The target is dTTP/UTP pyrophosphatase from Bacteroidota: MLENLEKYKIILASNSPRRKELLSGLGIKYEVKTLPGIEETYPDTLKAEEIPLYIACEKAAAYRNTMHPDELIITADTIVWLDGVVMGKPHNEDDARQMLWKLSGKTHQVITGVCLTTVGAQRSFSAVTEVTFAELSDEEIDYYIRVYKPMDKAGSYGIQEWIGFIGVRGISGSYFNVMGLPVQRLYTELKKL

The starting binder was this nanobody, numbered sequentially along its chain: QVQLVESGGGLVQAGGSLRLSCVVSGSFSSNYLMGWYRQAPGKQRELVAAIKSDGSTDYVDSVKGRFTISKDNAKKTVYLQMNSLKPEDTADYFCNLMQFTGDIPIVWGQGTQVTVSS

Here is the predicted structure of the unmutated complex.
């Protein structure tokens, strides 16, 4: 499947283990390349899906300076969005605790922006999944942080981990998007190339 | 196709002013972000100022109070008024249009050079 991509050298511009796993699940060959020093800032006026779309496209712009004519570069950014606020990666364990405390008992959105870049064109899209948490006790939150150390994850959690087993009541949208890459939508967009 | 053409750059003494213009042609979404970016030699391109379709604006801290972004919808033009220019503002300035709906090719303009002499 995806034979239309045989003309491309596919590059995943992410070191995320979860995105590597997810992209591998499509059964395509790709390489990982990342550039150091890329800032992931965005204008304060952006909201919801605008934010990860902007960031994914800004990451892509950094790679255009060095990309080869046959490359297809995949950049992505995932945010946890609750009550008008981005829940990013925690700076420390106290930050992680506060994020999980805020997410507890609520429905939040996980939004990924994806940018597909060739030398001649760029295409972008976003995917949204709603995730509903049960109320989490302080003990459950402290245990999760201590044992799983979710410091590299937006919103301080991974749905595939223990907290997903005990704390996620339901989702609306792609499960894989919550893990960091909306691979069903990505597959659909890749077929169009 | 959306196309962007920048103008208004040049050489100016420190403390001076310049006004950059970015003219947009083609059809584009009613939900967008227009931005002015700059890139000094050997540096990464950085956002300087942005204006959303609803008129809201954002600025990098180093230019707040000195630069003003604005738009003229009738002319499809975005402006960057740069006052109190400093040598550190020397860079190539680029405009960009980012659309948040539909499949969007991202097209940058050719840029316009701003040089601020001491």
């Amino acid at each position: 499947m995806l034979e239309n991509l045989e003309k491309y050298k596919i590059i995943l511009a992410s070191n995320s283990p979860r995105r590597k796993e997810l992209l591998s699940g499509l059964g395509i060959k790709y390489e990982v390349k990342t550039l150091p020093g890329i800032e992931e800032t965005y204008p304060d006026t952006l909201k919801a899906e605008e934010i990860p779309l902007y960031i994914a496209c800004e990451k892509a712009a950094a790679y255009r300076n060095t990309m080869h004519p046959d490359e297809l570069i995949i950049t992505a950014d995932t945010i946890v969005w609750l009550d008008g606020v981005v829940m990013g990666k925690p700076h420390n364990e106290d930050d992680a605790r506060q994020m999980l405390w805020k997410l507890s008992g609520k429905t939040h959105q996980v939004i990924t922006g994806v940018c597909l870049t060739t030398v001649g064109a760029q295409r972008s899209f976003s995917a949204v999944t709603e995730v509903t948490f049960a109320e989490l006790s302080d003990e459950e939150i402290d245990y999760y942080i201590r044992v799983y150390k979710p410091m590299d994850k937006a919103g301080s959690y991974g749905i595939q981990e223990w907290i997903g087993f005990i704390g996620v009541r339901g989702i609306s949208g792609s499960y894989f998007n919550v893990m960091g890459l909306p691979v069903q939508r990505l597959y659909t967009e890749l077929k169009k190339l | 196709q959306v196309q962007l053409v920048e103008s208004g750059g040049g050489l100016v003494q420190a403390g001076g002013s310049l006004r950059l213009s970015c003219v947009v042609s083609g059809s584009f979404s009613s939900n967008y972000l227009m931005g002015w970016y700059r890139q000094a030699p050997g540096k990464q391109r950085e956002l300087v100022a942005a204006i959303k379709s609803d008129g809201s604006t954002d600025y990098v801290d180093s230019v707040k109070g000195r630069f003003t972004i604005s738009k003229d919808n009738a002319k499809k033009t975005v402006y960057l008024q740069m006052n109190s220019l400093k040598p550190e503002d020397t860079a190539d300035y680029f405009c960009n249009l980012m659309q948040f709906t539909g499949d969007i090719p991202i097209v940058w303009g050719q840029g316009t050079q701003v040089t601020v002499s001491s």

All the structures and binding effects you will meet here were computed, and none was measured.

We began with G102L, I104E and P105D in the binder's CDR3, where the old residues only grazed the target's Gln122 to Ser124 strand. When these swaps were modeled, the complex was greatly destabilized, and the starting design remained our reference, the best so far. No reliable pose emerged, and such faint original contacts do not explain why.

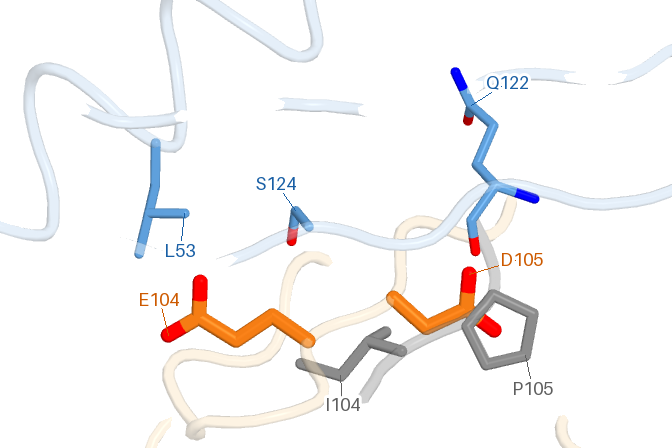
I104E and P105D overlaid on the reference pose near Leu53, Gln122 and Ser124, with old side chains gray, new ones orange and target residues blue. In every panel, a dashed line is a polar contact in that particular model; only those that persist from model to model count as bonds in the text.

Round two paired L33V in CDR1 with M98L in CDR3. Leu33 lay against the target's Leu46 and Tyr54, and Met98 against its Tyr54 and Cys57. The predicted binding was far weaker than the reference's, with no dependable pose. Both swaps preserved hydrophobic character, so shape may have mattered around Tyr54.

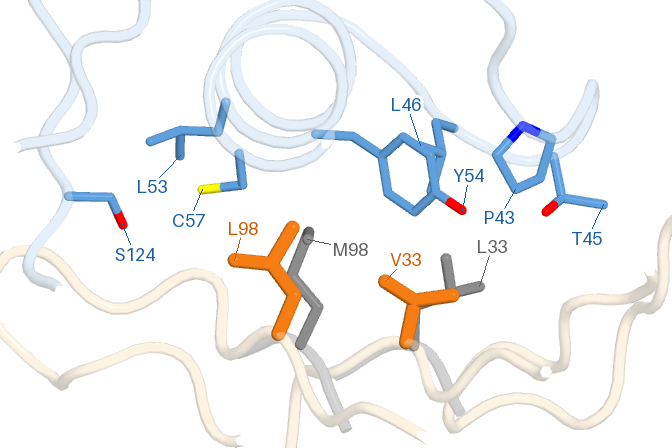
M98L and L33V beside the target's Leu46, Leu53, Tyr54 and Cys57.

Next came N31Y, M98K and D103G. Asn31 brushed the target's Glu50, Met98 covered its Tyr54 and Cys57, and Asp103 formed a salt bridge with its Arg123. The calculation gave a large regression, and the binder could not be placed with confidence. Putting a charged lysine on that hydrophobic patch was a plausible cause.

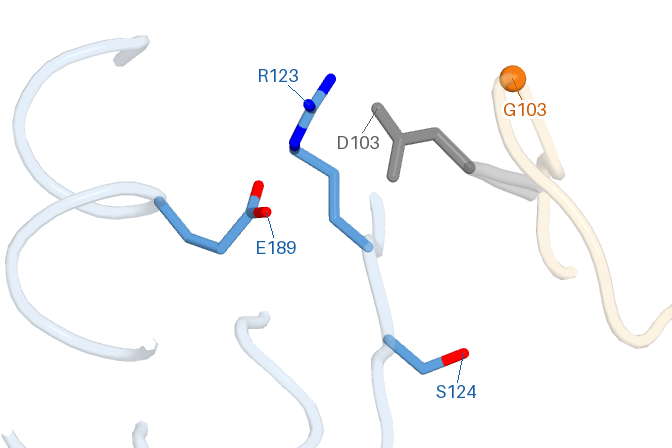
D103G overlaid on the reference pose near the target's Arg123, Ser124 and Glu189.

Round four combined K52H and D103Y. Lys52, in CDR2, rested on the target's Thr45 and Leu46 and paired with its Glu50, while Asp103 paired with its Arg123. These swaps rendered the binder much less potent in the prediction. No credible pose remained, perhaps because largely uncharged rings could replace neither salt bridge.

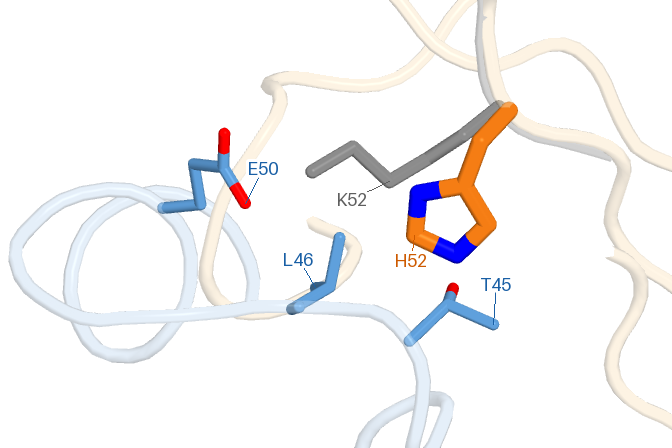
K52H overlaid on the reference pose near the target's Thr45, Leu46 and Glu50.

We then came to L33I and P105G. Leu33 touched the target's Leu46 and Tyr54, and Pro105 skimmed its Gln122. The pair was predicted to help binding and became the reference. Ile33 also reached the target's Pro43, and the binder's Met98 and Ile104 met Leu53, although the Asp103 salt bridge was lost. Glycine's flexibility may have let CDR3 settle differently.

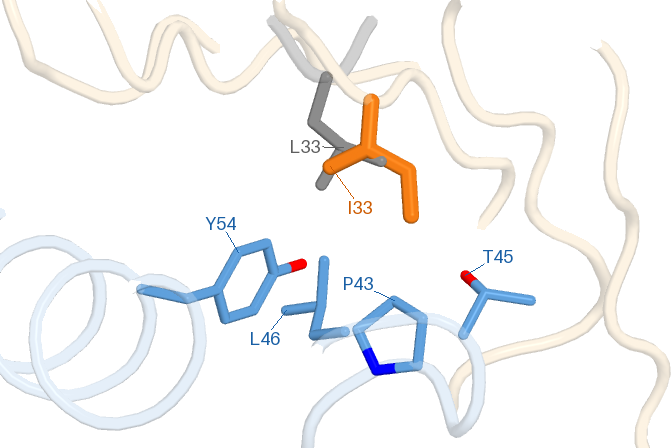
L33I among the target's Pro43, Thr45, Leu46 and Tyr54.

Round six tried I33L, a reversion, with I106P. Ile33 sat on the target's Pro43, Leu46 and Tyr54, and Ile106 on its Tyr54 and Cys57. The modeled binder held on more tightly, so both swaps were carried forward. Pro106 lay against the target's Cys57 and Gln122, and Asp103 now bridged to both Arg123 and Arg185. Since position 33 was back where it began, the gain over the start belonged to Gly105 and Pro106, which probably shaped the loop to suit the target's strand.

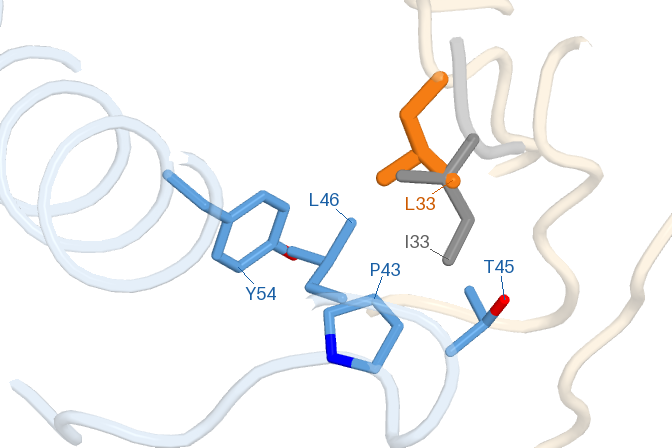
I33L among the target's Pro43, Thr45, Leu46 and Tyr54.

Then we had D103K and G105Q. Asp103 held those target arginines, and Gly105 made a backbone hydrogen bond with the target's Gln122. On modeling, the complex was strongly destabilized and had no trustworthy pose. Lysine may have been repelled by the arginines, and glutamine may have crowded the strand.

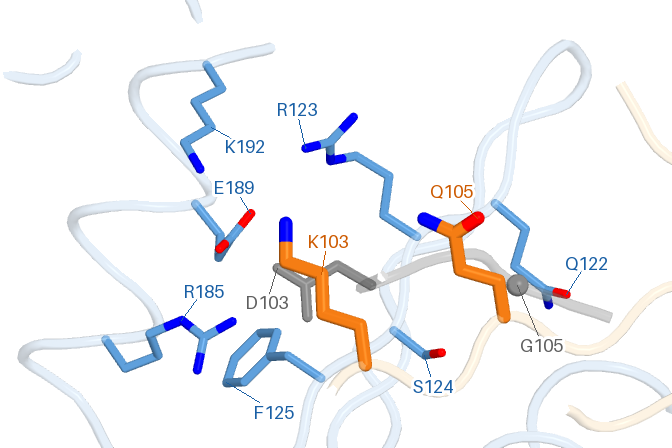
D103K and G105Q near the target's Gln122, Arg123, Arg185 and Glu189.

Round eight brought D58N and G105S. Asp58, in CDR2, touched the target's Pro43 and hydrogen-bonded to the backbone of its Asp44, despite their like charges; Gly105 bonded to its Gln122. Computed binding weakened relative to the reference. Both new residues still bonded to those partners, but the binder's Pro106 came off Gln122. Even a small side chain at 105 may have displaced the loop, outweighing any relief from charge repulsion.

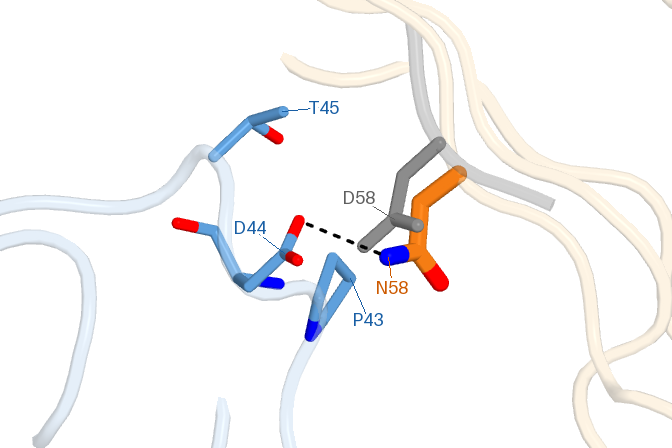
D58N beside the target's Pro43, Asp44 and Thr45.

The next swaps were L33M, S56H and D103R. Leu33 contacted the target's Leu46 and Tyr54, Ser56 hydrogen-bonded to its Thr45, and Asp103 paired with its Arg123 and Arg185. The prediction was a step back. Met33 kept its packing, but His56 lost the hydrogen bond. Arg103 found a salt bridge to the target's Glu189, yet sat near its Arg123 and Lys192, where repulsion probably offset that gain.

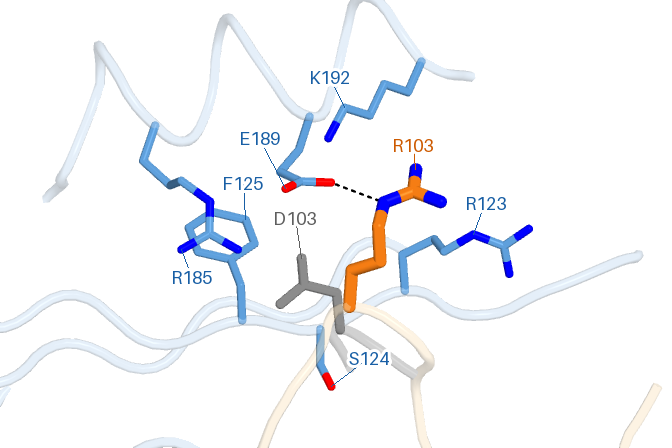
D103R near the target's Arg123, Arg185, Glu189 and Lys192.

Round ten joined N31R, D103G and I104T. Asn31 scarcely reached the target's Glu50, Asp103 engaged its arginines, and Ile104 made a backbone hydrogen bond to its Ser124. Together they left predicted potency about the same, and the reference stood. Arg31 formed salt bridges with the target's Glu49 and Glu50, while Gly103 and Thr104 both bonded to Ser124 through their backbones. The new charge pairs may have compensated for those lost at 103.

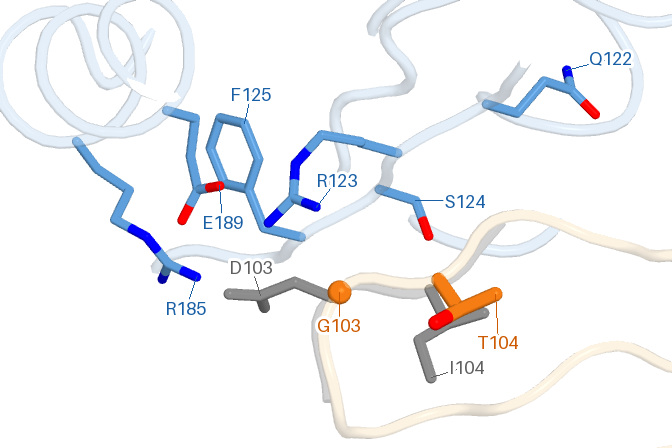
D103G and I104T along the target's Gln122 to Phe125 strand.

After that came L33Y and D58S. Leu33 lay on the target's Leu46 and Tyr54, and Asp58 bonded to its Asp44 backbone. For this binder, the pair was computed to hinder binding severely. Tyr33 touched Pro43 and Tyr54 but left Leu46, and Ser58 lost the hydrogen bond. The ring was possibly too bulky, and the serine too short.

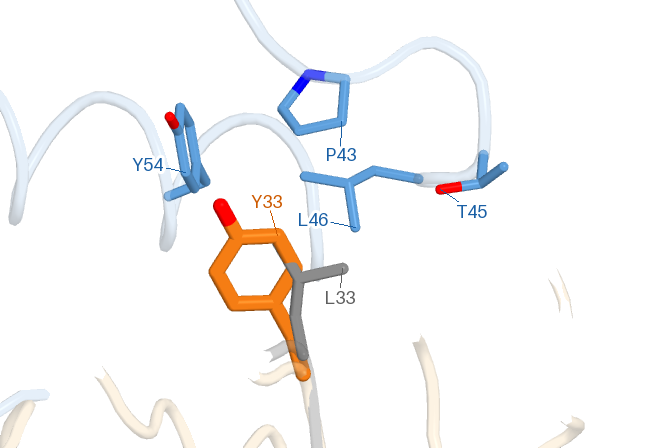
L33Y among the target's Pro43, Thr45, Leu46 and Tyr54.

Round twelve made F100Y and D103Y in CDR3. Phe100 nestled against the target's Leu46, Glu50 and Leu53, and Asp103 faced its arginines. The variant was expected to bind far more loosely, with no settled pose. A hydroxyl might have fitted poorly between the leucines, though tyrosine at 103 had also appeared in an earlier loss.

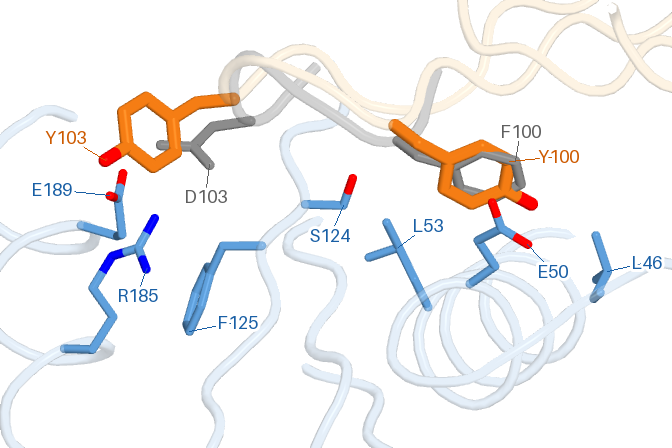
D103Y and F100Y near the target's Leu46, Glu50, Leu53 and Arg185.

We moved on to D58F, M98V and F100R. Asp58 bonded to the target's Asp44, Met98 spanned its Leu53, Tyr54 and Cys57, and Phe100 covered its Leu46, Glu50 and Leu53. In the model the complex was heavily destabilized, leaving the pose uncertain. Phenylalanine could not supply the side-chain hydrogen bond, and the other swaps probably stripped away hydrophobic cover.

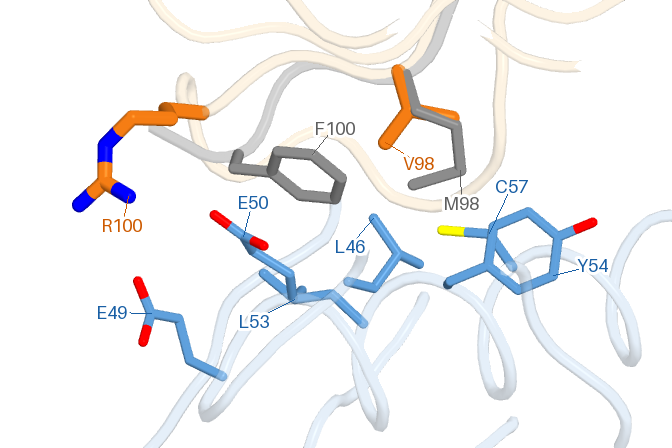
F100R and M98V overlaid on the reference pose near the target's Leu46, Leu53, Tyr54 and Cys57.

Round fourteen tested N31S, L33Q and K52R. Asn31 grazed the target's Glu50, Leu33 met its Leu46 and Tyr54, and Lys52 touched its Thr45 and paired with Glu50. Predicted binding fell far below the reference, without a convincing pose. Arginine preserved the charge at 52, so polar glutamine on a greasy surface seemed the likelier problem.

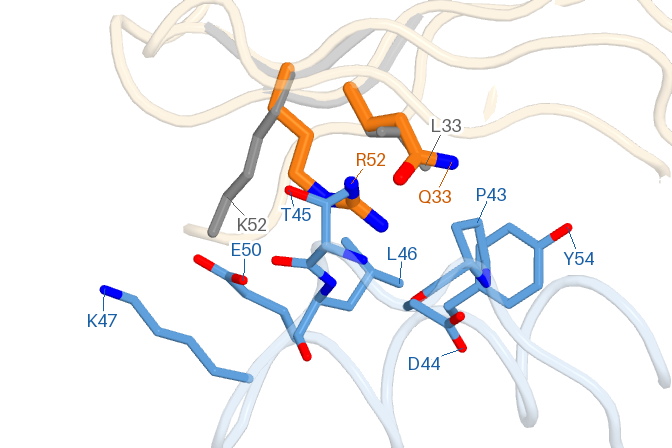
L33Q and K52R overlaid on the reference pose near the target's Thr45, Leu46, Glu50 and Tyr54.

L33P and F100M followed. Both old residues leaned on the target's Leu46, with Leu33 also on its Tyr54 and Phe100 on its Glu50 and Leu53. The computed result was a steep regression, and no pose could be trusted. Proline may have distorted the binder's backbone, and methionine lacked the ring's broad, flat face.

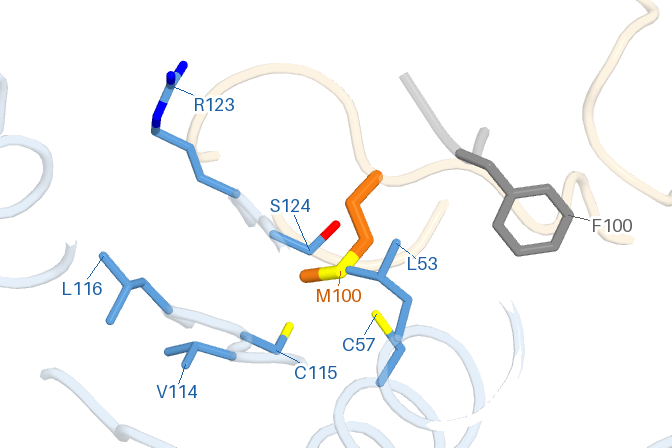
F100M overlaid on the reference pose, with the target's Leu53, Cys57, Cys115 and Ser124.

Round sixteen paired N31H with M98E. Asn31 sat at the fringe of the target's Glu50, and Met98 lay across its Leu53, Tyr54 and Cys57. The swaps made the binder far less potent by prediction, and its placement was unresolved. Glutamate probably suited neither that hydrophobic patch nor the target's nearby Glu50 and Glu58.

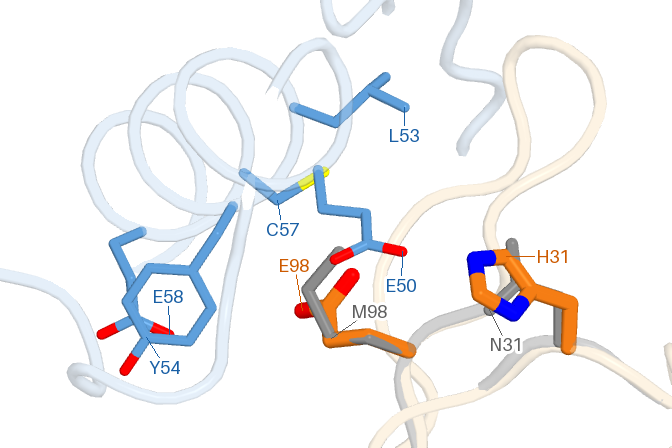
M98E and N31H overlaid on the reference pose near the target's Glu50, Leu53, Tyr54 and Glu58.

Round seventeen combined N31Y, M98I and I104R. Asn31 hardly touched the target's Glu50, Met98 covered its Leu53, Tyr54 and Cys57, and Ile104 bonded to its Ser124. The set was predicted to help binding and became the reference. Tyr31 hydrogen-bonded to the target's Glu49 and Glu50, Ile98 kept only Tyr54, and Arg104 retained the backbone bond. The binder's Asp58 also gained hydrogen bonds to Thr45. These added polar contacts may have outweighed the lost packing, but no swap was isolated. N31Y had also been part of round three's loss, so its companions appeared to matter.

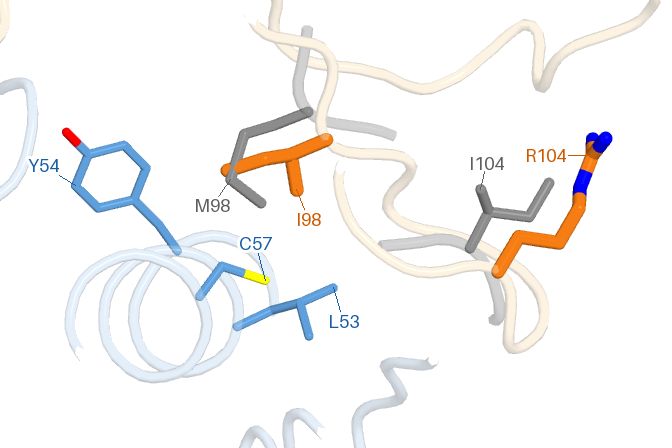
M98I and I104R, with the target's Leu53, Tyr54 and Cys57.

That design was the best overall. It carried N31Y, M98I, I104R, P105G and I106P, had a confidently modeled interface, and was predicted to bind far better than the start: QVQLVESGGGLVQAGGSLRLSCVVSGSFSSYYLMGWYRQAPGKQRELVAAIKSDGSTDYVDSVKGRFTISKDNAKKTVYLQMNSLKPEDTADYFCNLIQFTGDRGPVWGQGTQVTVSS

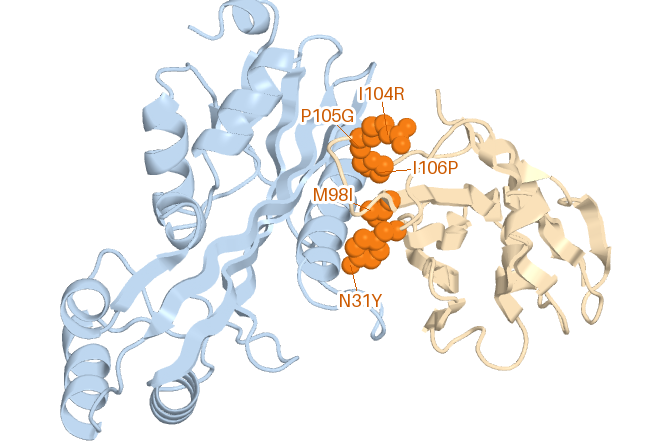
The whole final complex, with the target pale blue, the binder pale orange and side chains changed from the start as orange spheres.

So what does this target want? The predictions favored a hydrophobic center over its Leu46 to Cys57 surface: leucine or isoleucine at binder position 33, methionine or isoleucine at 98, and phenylalanine at 100, with framework Tyr37 bonding to the target's Tyr54 and Glu58. Around that center, they favored tyrosine at 31 and lysine at 52 facing the target's Glu49 and Glu50, and Ser56 and Asp58 against its Pro43 to Thr45 loop. Along its Gln122 to Ser124 strand, they favored backbone hydrogen bonds, with Gly105 and Pro106 in the binder and more freedom at 104. Aspartate suited 103 beside the target's Arg123, though glycine was tolerated in one combination.

The predictions argued against charged or polar side chains in the center, positive or bulky ones at 103, and anything larger than glycine at 105. Because swaps always came in groups, each of those preferences remains an inference.